# Reviewing a nanobody against a Caenimonas universal stress protein

The target was a universal stress protein from Caenimonas. All structures and binding outcomes here were computed from models of the interface, not measured.

Target sequence: MHFDRILVAFDGSPAAELGLREAVRLAQQHRGRLRLIHVMDELAWTNGFETAAAWLDDVQPRMRRAGEALLARGCAAAAAHGVAADSKLVAPTLDRVCEEVAREALAWPADLIVAGCESRTGMDRLLLGNEAEQIARHAPVPVLLVKDTSRHAPLAAFEISHSAKGTAS

Starting nanobody (VHH): QVQLVESGGGLVQAGGSLRLSCAASGSISRALLAGWYRQAPGKQRELVAAITRSGITNYADSVKGRFTISRDNAKNTVYLQMNSLKPGDTAVYYCNLLFVGRGSADSYWGQGTQVTVSS

Structure prediction before any mutation:
């Protein structure tokens, strides 16, 4: 299996930063390259009062500049680890994020998609975690979902090895 | 192109309630904003309530606590529940949808429904 062209879904969240970190590690090991994709999120930018003109003249340019800066930071992080990276900024769209990611995976093409996955609040499964799940569900290529490492008290698992001690080890 | 048809307006006494409906001819699920505006005689059209695609709501100060906006994406319908109506709420109420995408922003309006609140 080759990871020559890795597409990284990137929104700057902590989970997405972890995803980028793992994608860099894979690209280093396999001498691959990255493309970071960011789909602009108009929901994060609306105040609920915009006219069409205010949206086009004020909000959209600010949102575009922020997305460009975000991708530039992500690409610079990859480059600092010797990994070639470019980026794709996707304007606000009527399609879902997962559909835009899938479209880019086919067009570039990608042989792997990497996405951060929030390990989160079970009651909000339609929100943050669902985006990564929908990416995996609609992907035309293999997907690596990277979970937030904050769950990392490897407590009982290592104490479980104590319980196995009575037999063989 | 999306067509919007408002209904549920009418004459009501002060303190009463009405529920406005806005039926869309196409999907509203991707609309960034759905909103209700009103225009009283001699006044400019003003925003009454808006709801985002994710369900976050905004209200004009004059209606907070009395009006509730909702959207039903399955029925392609936007609602405005109006309680504790006052004569000052008398206006033509308009439904609006805002779609953004591909470098554009498209706004659609209904023809309006009259709400008259008598004292």
């Amino acid at each position: 299996m080759h990871f020559d062209r890795i597409l990284v879904a990137f929104d700057g969240s902590p989970a997405a930063e972890l995803g980028l970190r793992e994608a860099v590690r894979l690209a280093q090991q396999h001498r691959g390259r990255l493309r970071l994709i960011h789909v602009m999120d108009e929901l994060a930018w609306t105040n609920g009062f915009e006219t069409a003109a205010a949206w086009l003249d004020d909000v959209q340019p600010r949102m575009r500049r922020a997305g460009e800066a975000l991708l530039a930071r992500g690409c610079a992080a990859a480059a600092a680890h010797g990994v070639a990276a470019d980026s794709k900024l996707v304007a606000p769209t009527l399609d879902r994020v997962c559909e835009e990611v899938a479209r880019e995976a086919l067009a570039w093409p990608a042989d792997l998609i990497v996405a951060g996955c929030e390990s989160r609040t079970g009651m909000d499964r339609l929100l943050l975690g669902n985006e990564a799940e929908q990416i995996a569900r609609h992907a035309p290529v293999p997907v690596l979902l990277v979970k937030d490492t904050s769950r990392h008290a490897p407590l009982a698992a290592f104490e479980i090895s104590h319980s196995a001690k009575g037999t063989a080890s | 192109q999306v067509q919007l048809v408002e209904s549920g307006g009418g004459l009501v006494q002060a303190g009463g309630s009405l529920r406005l409906s806005c039926a869309a001819s196409g999907s509203i699920s991707r609309a960034l904003l759905a909103g209700w505006y009103r225009q009283a005689p001699g006044k400019q059209r003003e925003l009454v309530a808006a709801i985002t695609r994710s369900g976050i709501t905004n209200y004009a100060d004059s209606v907070k606590g009395r009006f509730t906006i909702s959207r039903d994406n399955a029925k392609n319908t936007v609602y405005l529940q109006m309680n504790s109506l006052k004569p000052g709420d008398t206006a033509v109420y308009y439904c609006n949808l805002l779609f953004v995408g591909r470098g554009s922003a498209d706004s659609y309006w209904g023809q309006g429904t009259q709400v008259t609140v008598s004292s």

Numbering runs sequentially along each chain and follows no antibody scheme. The target site comprised helical E42 and L43, the T46–T51 loop, a helical stretch from A52 to R64, and a second loop around P92–L94. The starting nanobody served as the first lead.

## L33→R/L98→I

L33→R/L98→I seemed to diminish predicted affinity sharply. In the current lead, CDR1 residue L33 rested on target G48, and CDR3 residue L98 on target A52. The mutant could not be placed reliably on the target, and neither change was tested alone.

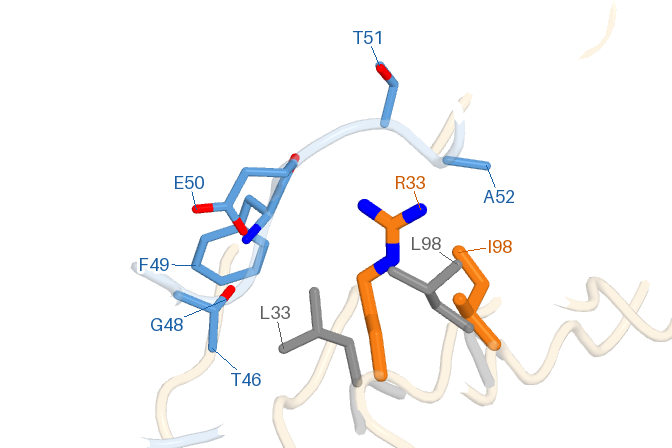
L33→R/L98→I beside target T46 and G48–A52, with old side chains gray, new ones orange and target residues blue. These views use one predicted model apiece and draw its polar contacts as dashes; the text follows the consensus of the predictions, so the two can differ.

## R30→D

The predicted effect of R30→D on binding was a decrease. In CDR1, R30 had hydrogen-bonded to the backbone of target T93, L94 and D95. Aspartate still touched L94 but, being shorter and unable to donate hydrogen bonds, lost those links, which probably explained the decline.

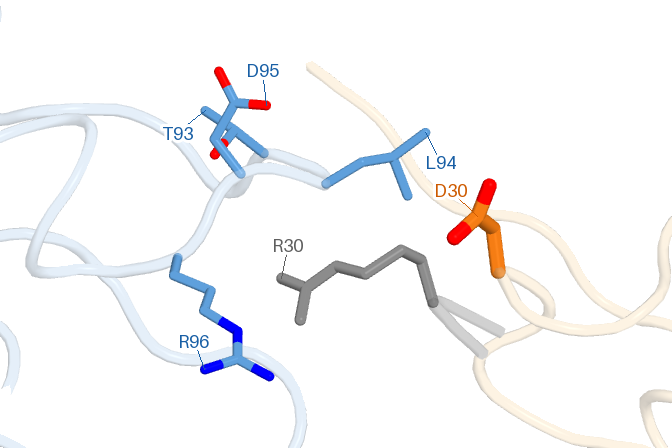
R30→D beside target T93–R96.

## R53→F/S104→M

Relative to the current lead, R53→F/S104→M made a far poorer predicted binder. R53 in CDR2 had formed a salt bridge with target E42 and touched L43, while S104 only grazed target L56 and Q60. No dependable pose emerged. Losing the charge was a plausible cause, though methionine may have contributed.

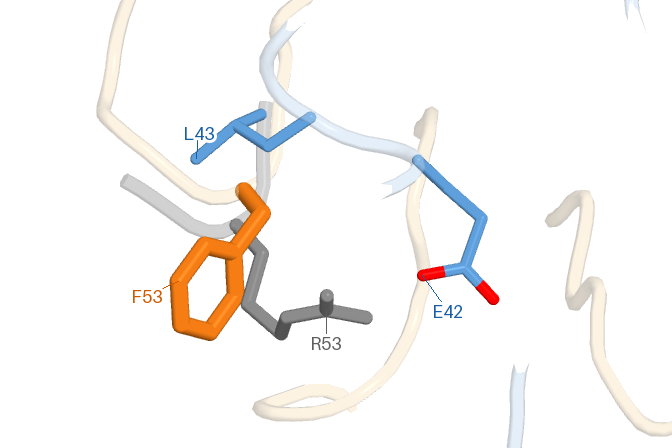
R53→F beside target E42 and L43.

## R30→T/L98→W

The R30→T/L98→W mutant, built from the current lead, was predicted to bind much more weakly. Its placement was uncertain. Threonine may have been too short for arginine's bonds to the target T93–D95 backbone, or tryptophan too bulky beside target A52.

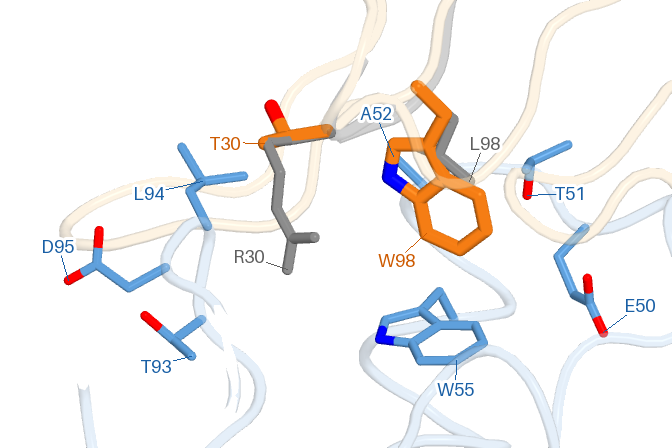
R30→T/L98→W laid onto the earlier design's pose, with target E50–A52, W55 and T93–D95.

## A105→L

A105→L appeared to reduce modelled affinity greatly. The methyl group of this CDR3 alanine had nestled against target A52, W55 and L56. Leucine gave no trustworthy pose, suggesting that this hydrophobic patch left little spare room.

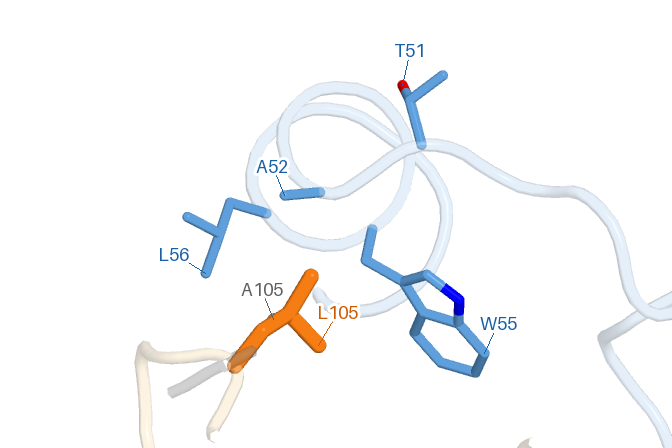
A105→L beside target A52, W55 and L56.

## L33→K

For L33→K, the computed result was a large drop in binding. Leucine had lain against target G48, and lysine left the complex unresolved. Together with the earlier arginine mutant, this suggested that long, positive side chains suited this loop poorly.

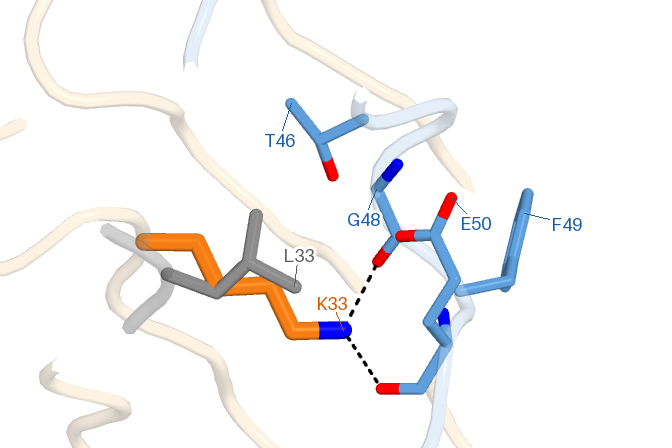
L33→K beside target T46 and G48–E50.

## L32→Y

Compared with the current lead, L32→Y made a much worse binder in the prediction. L32 in CDR1 had fitted among target E42, L43, T46 and W55. A larger, rigid ring may have crowded that space, although no reliable pose was available to confirm it.

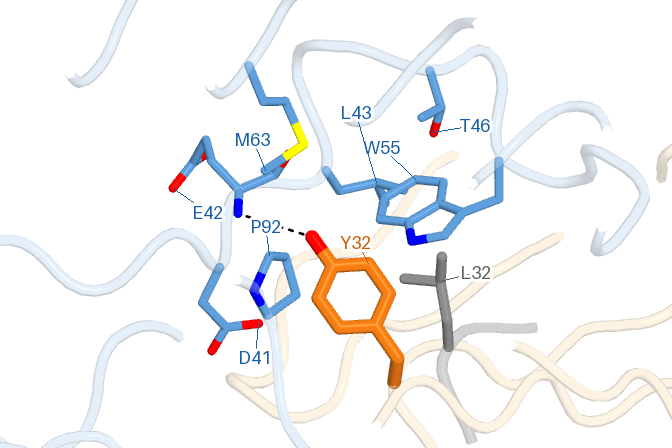
L32→Y among target residues including E42, L43, T46 and W55.

## S54→F/V100→H

Derived from the current lead, S54→F/V100→H was by far the weaker predicted binder. S54 had touched target L43, and V100 had sat against target E42 and W55. Both changes put rings in place of small side chains, but the uncertain complex could not show whether either clashed.

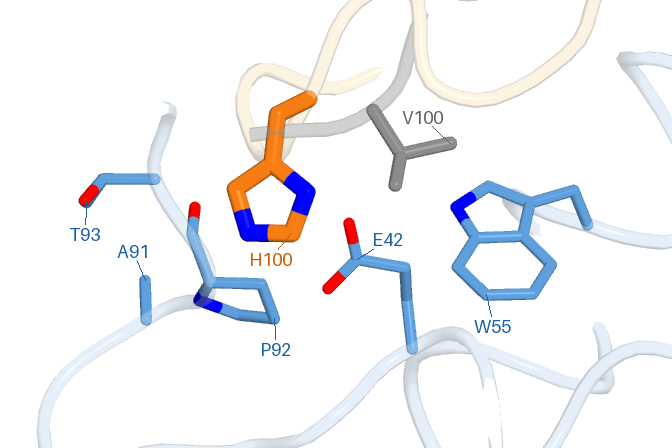
V100→H beside target E42, W55 and A91–T93.

## G101→L/G103→D

G101→L/G103→D seemed to enhance predicted affinity and became the current lead. Both CDR3 glycines had scarcely reached the target. L101 now leaned on target T93, while D103 hydrogen-bonded to target Q60 and formed a salt bridge with R64. Binder R102 also gained a backbone hydrogen bond to Q60. Added packing, charge pairing and a less flexible loop could each have helped, and neither change could be credited alone.

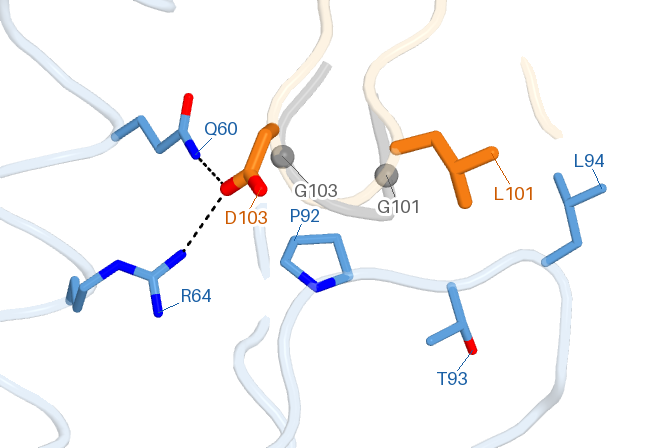
G101→L/G103→D with target Q60, R64 and P92–L94.

## T52→Y/V100→I

The modelled effect of T52→Y/V100→I was a steep decrease in binding. Binder T52 had only brushed target L43 and T46, while V100 contacted target W55. Both replacements added bulk, but without a credible pose, crowding remained a guess.

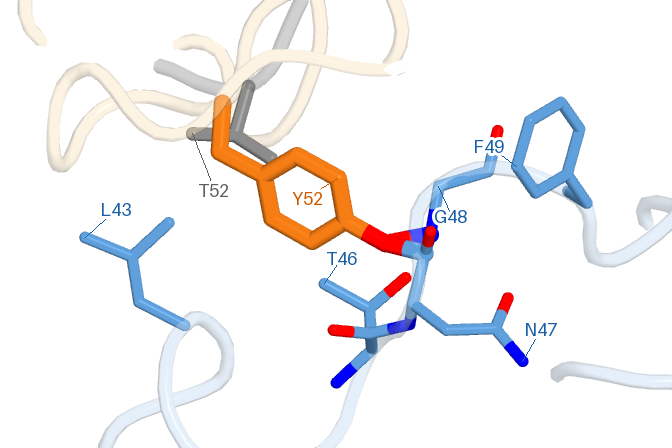
T52→Y beside target L43 and T46–F49.

## A105→G/S107→I

Against the current lead, A105→G/S107→I gave a far poorer predicted binder, with no settled placement. Glycine removed the methyl that had met target A52, W55 and L56. Isoleucine put a larger, nonpolar group where serine had skimmed A52. Either could have been responsible.

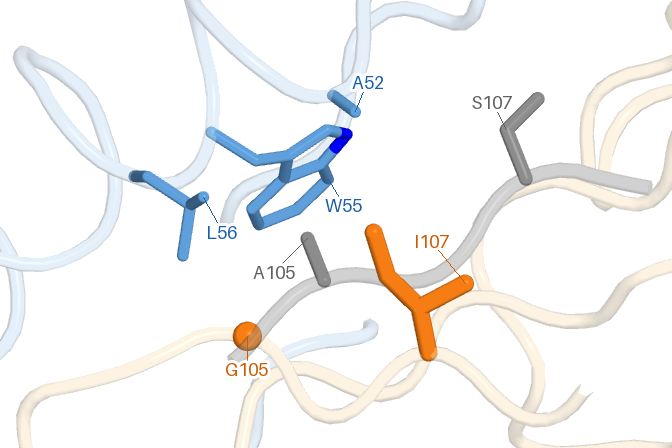
A105→G/S107→I beside target A52, W55 and L56.

## S107→D

The S107→D mutant was built from the current lead and was the stronger predicted binder, so it was carried forward. Where serine had hardly touched target A52, aspartate contacted T51 and A52 and hydrogen-bonded to the A52 backbone. A carboxylate suits an exposed backbone amide near the start of a helix, which may explain the gain. Elsewhere, packing increased, although binder R30 lost its bond to target T93, and binder R102 its bond to target Q60.

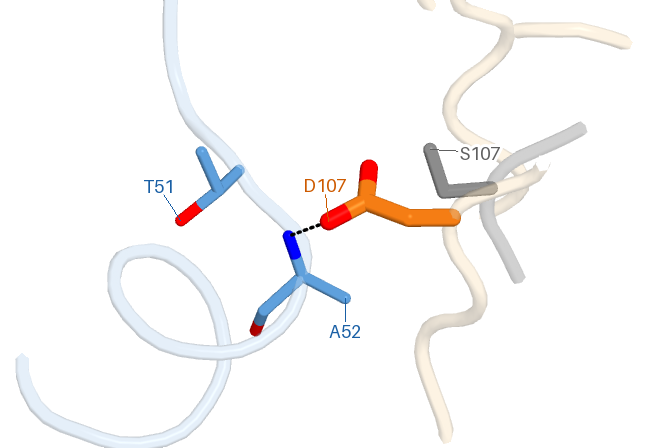
S107→D beside target T51 and A52.

## L98→K

L98→K appeared to weaken computed affinity severely. Leucine had covered target E50, T51 and A52. Despite the nearby glutamate, lysine yielded no convincing pose, perhaps because partly burying a charge cost more than pairing could repay.

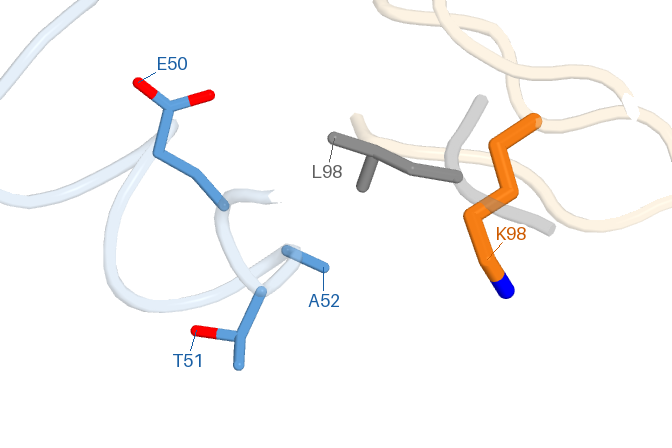
L98→K beside target E50–A52.

## R30→D/L33→N

For R30→D/L33→N, predicted binding increased, and the pair joined the current lead. L33 had lain along target G48, F49 and E50. Asparagine kept the G48 contact, and its short amide hydrogen-bonded to target T46 and E50. Binder A50 gained contact with G48, and binder N58 regained a bond to the target N47 backbone.

D30 still touched target L94 but lost arginine's remaining backbone bond there. Since R30→D alone had hurt earlier, N33 was the likelier source of the gain. The background had changed, however, so this remained an inference.

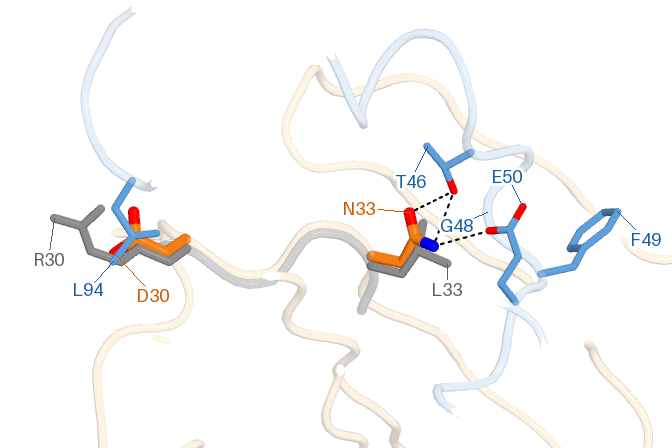
R30→D/L33→N with target T46, G48–E50 and L94.

## R53→V/A105→V

Relative to the current lead, R53→V/A105→V made a much poorer modelled binder. V53 touched target L43 but gave up the E42 salt bridge, and binder S54 lost its L43 contact. V105 kept alanine's target partners, A52, W55 and L56. The missing salt bridge was the clearest suspect, though extra bulk at 105 could also have mattered.

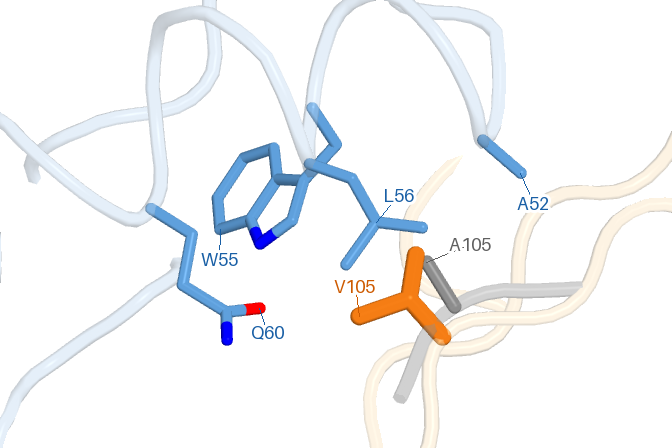
A105→V beside target A52, W55, L56 and Q60.

## R53→K/N58→V

Built from the current lead, R53→K/N58→V was predicted to bind about equally well and was not kept. Lysine preserved the salt bridge to target E42 and touched L43. Valine stayed against target F49 but lost the N47 backbone bond, while binder N33 gained one to target G48. These shifts may have been minor or may have cancelled out.

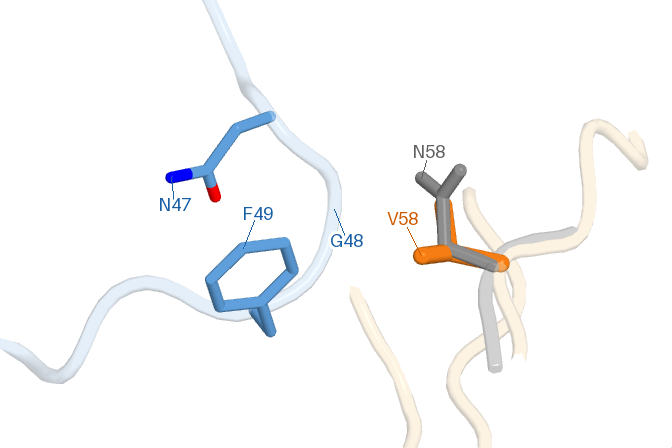
N58→V beside target N47–F49.

## R30→D/L33→N/G101→L/G103→D/S107→D

The best design carried these five changes. It had a confidently modelled interface and was predicted to bind far better than the starting nanobody.

Final sequence: QVQLVESGGGLVQAGGSLRLSCAASGSISDALNAGWYRQAPGKQRELVAAITRSGITNYADSVKGRFTISRDNAKNTVYLQMNSLKPGDTAVYYCNLLFVLRDSADDYWGQGTQVTVSS

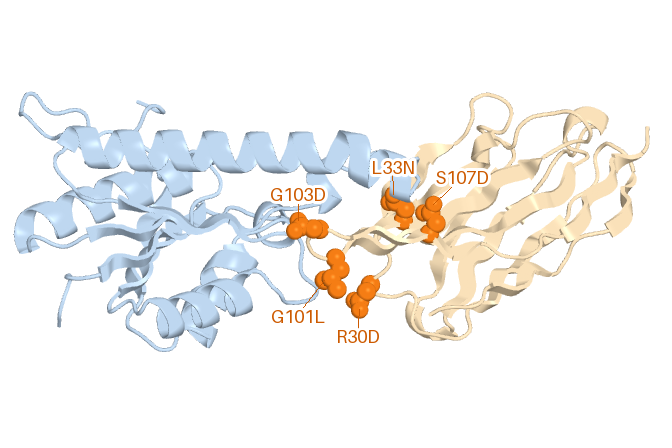
The final complex, with the target pale blue, the binder pale orange and side chains that differ from the start as orange spheres.

## What this target wants

The predictions favored compact nonpolar side chains around target A52 and W55, supplied by binder L32, L98, V100 and A105. Around that core, they favored short polar groups: N33 for target T46 and E50, D107 for the target A52 backbone, and D103 for target R64, alongside nonpolar L101 on target T93. Of these additions, only D107 was tested alone. Binder position 53 appeared to need a positive charge, arginine or lysine, facing target E42.

The predictions disfavored larger side chains at binder positions 32 and 105, and lysine at 33 or 98. Every mutant that altered V100 or removed the charge at 53 also fared badly, although each carried a second change.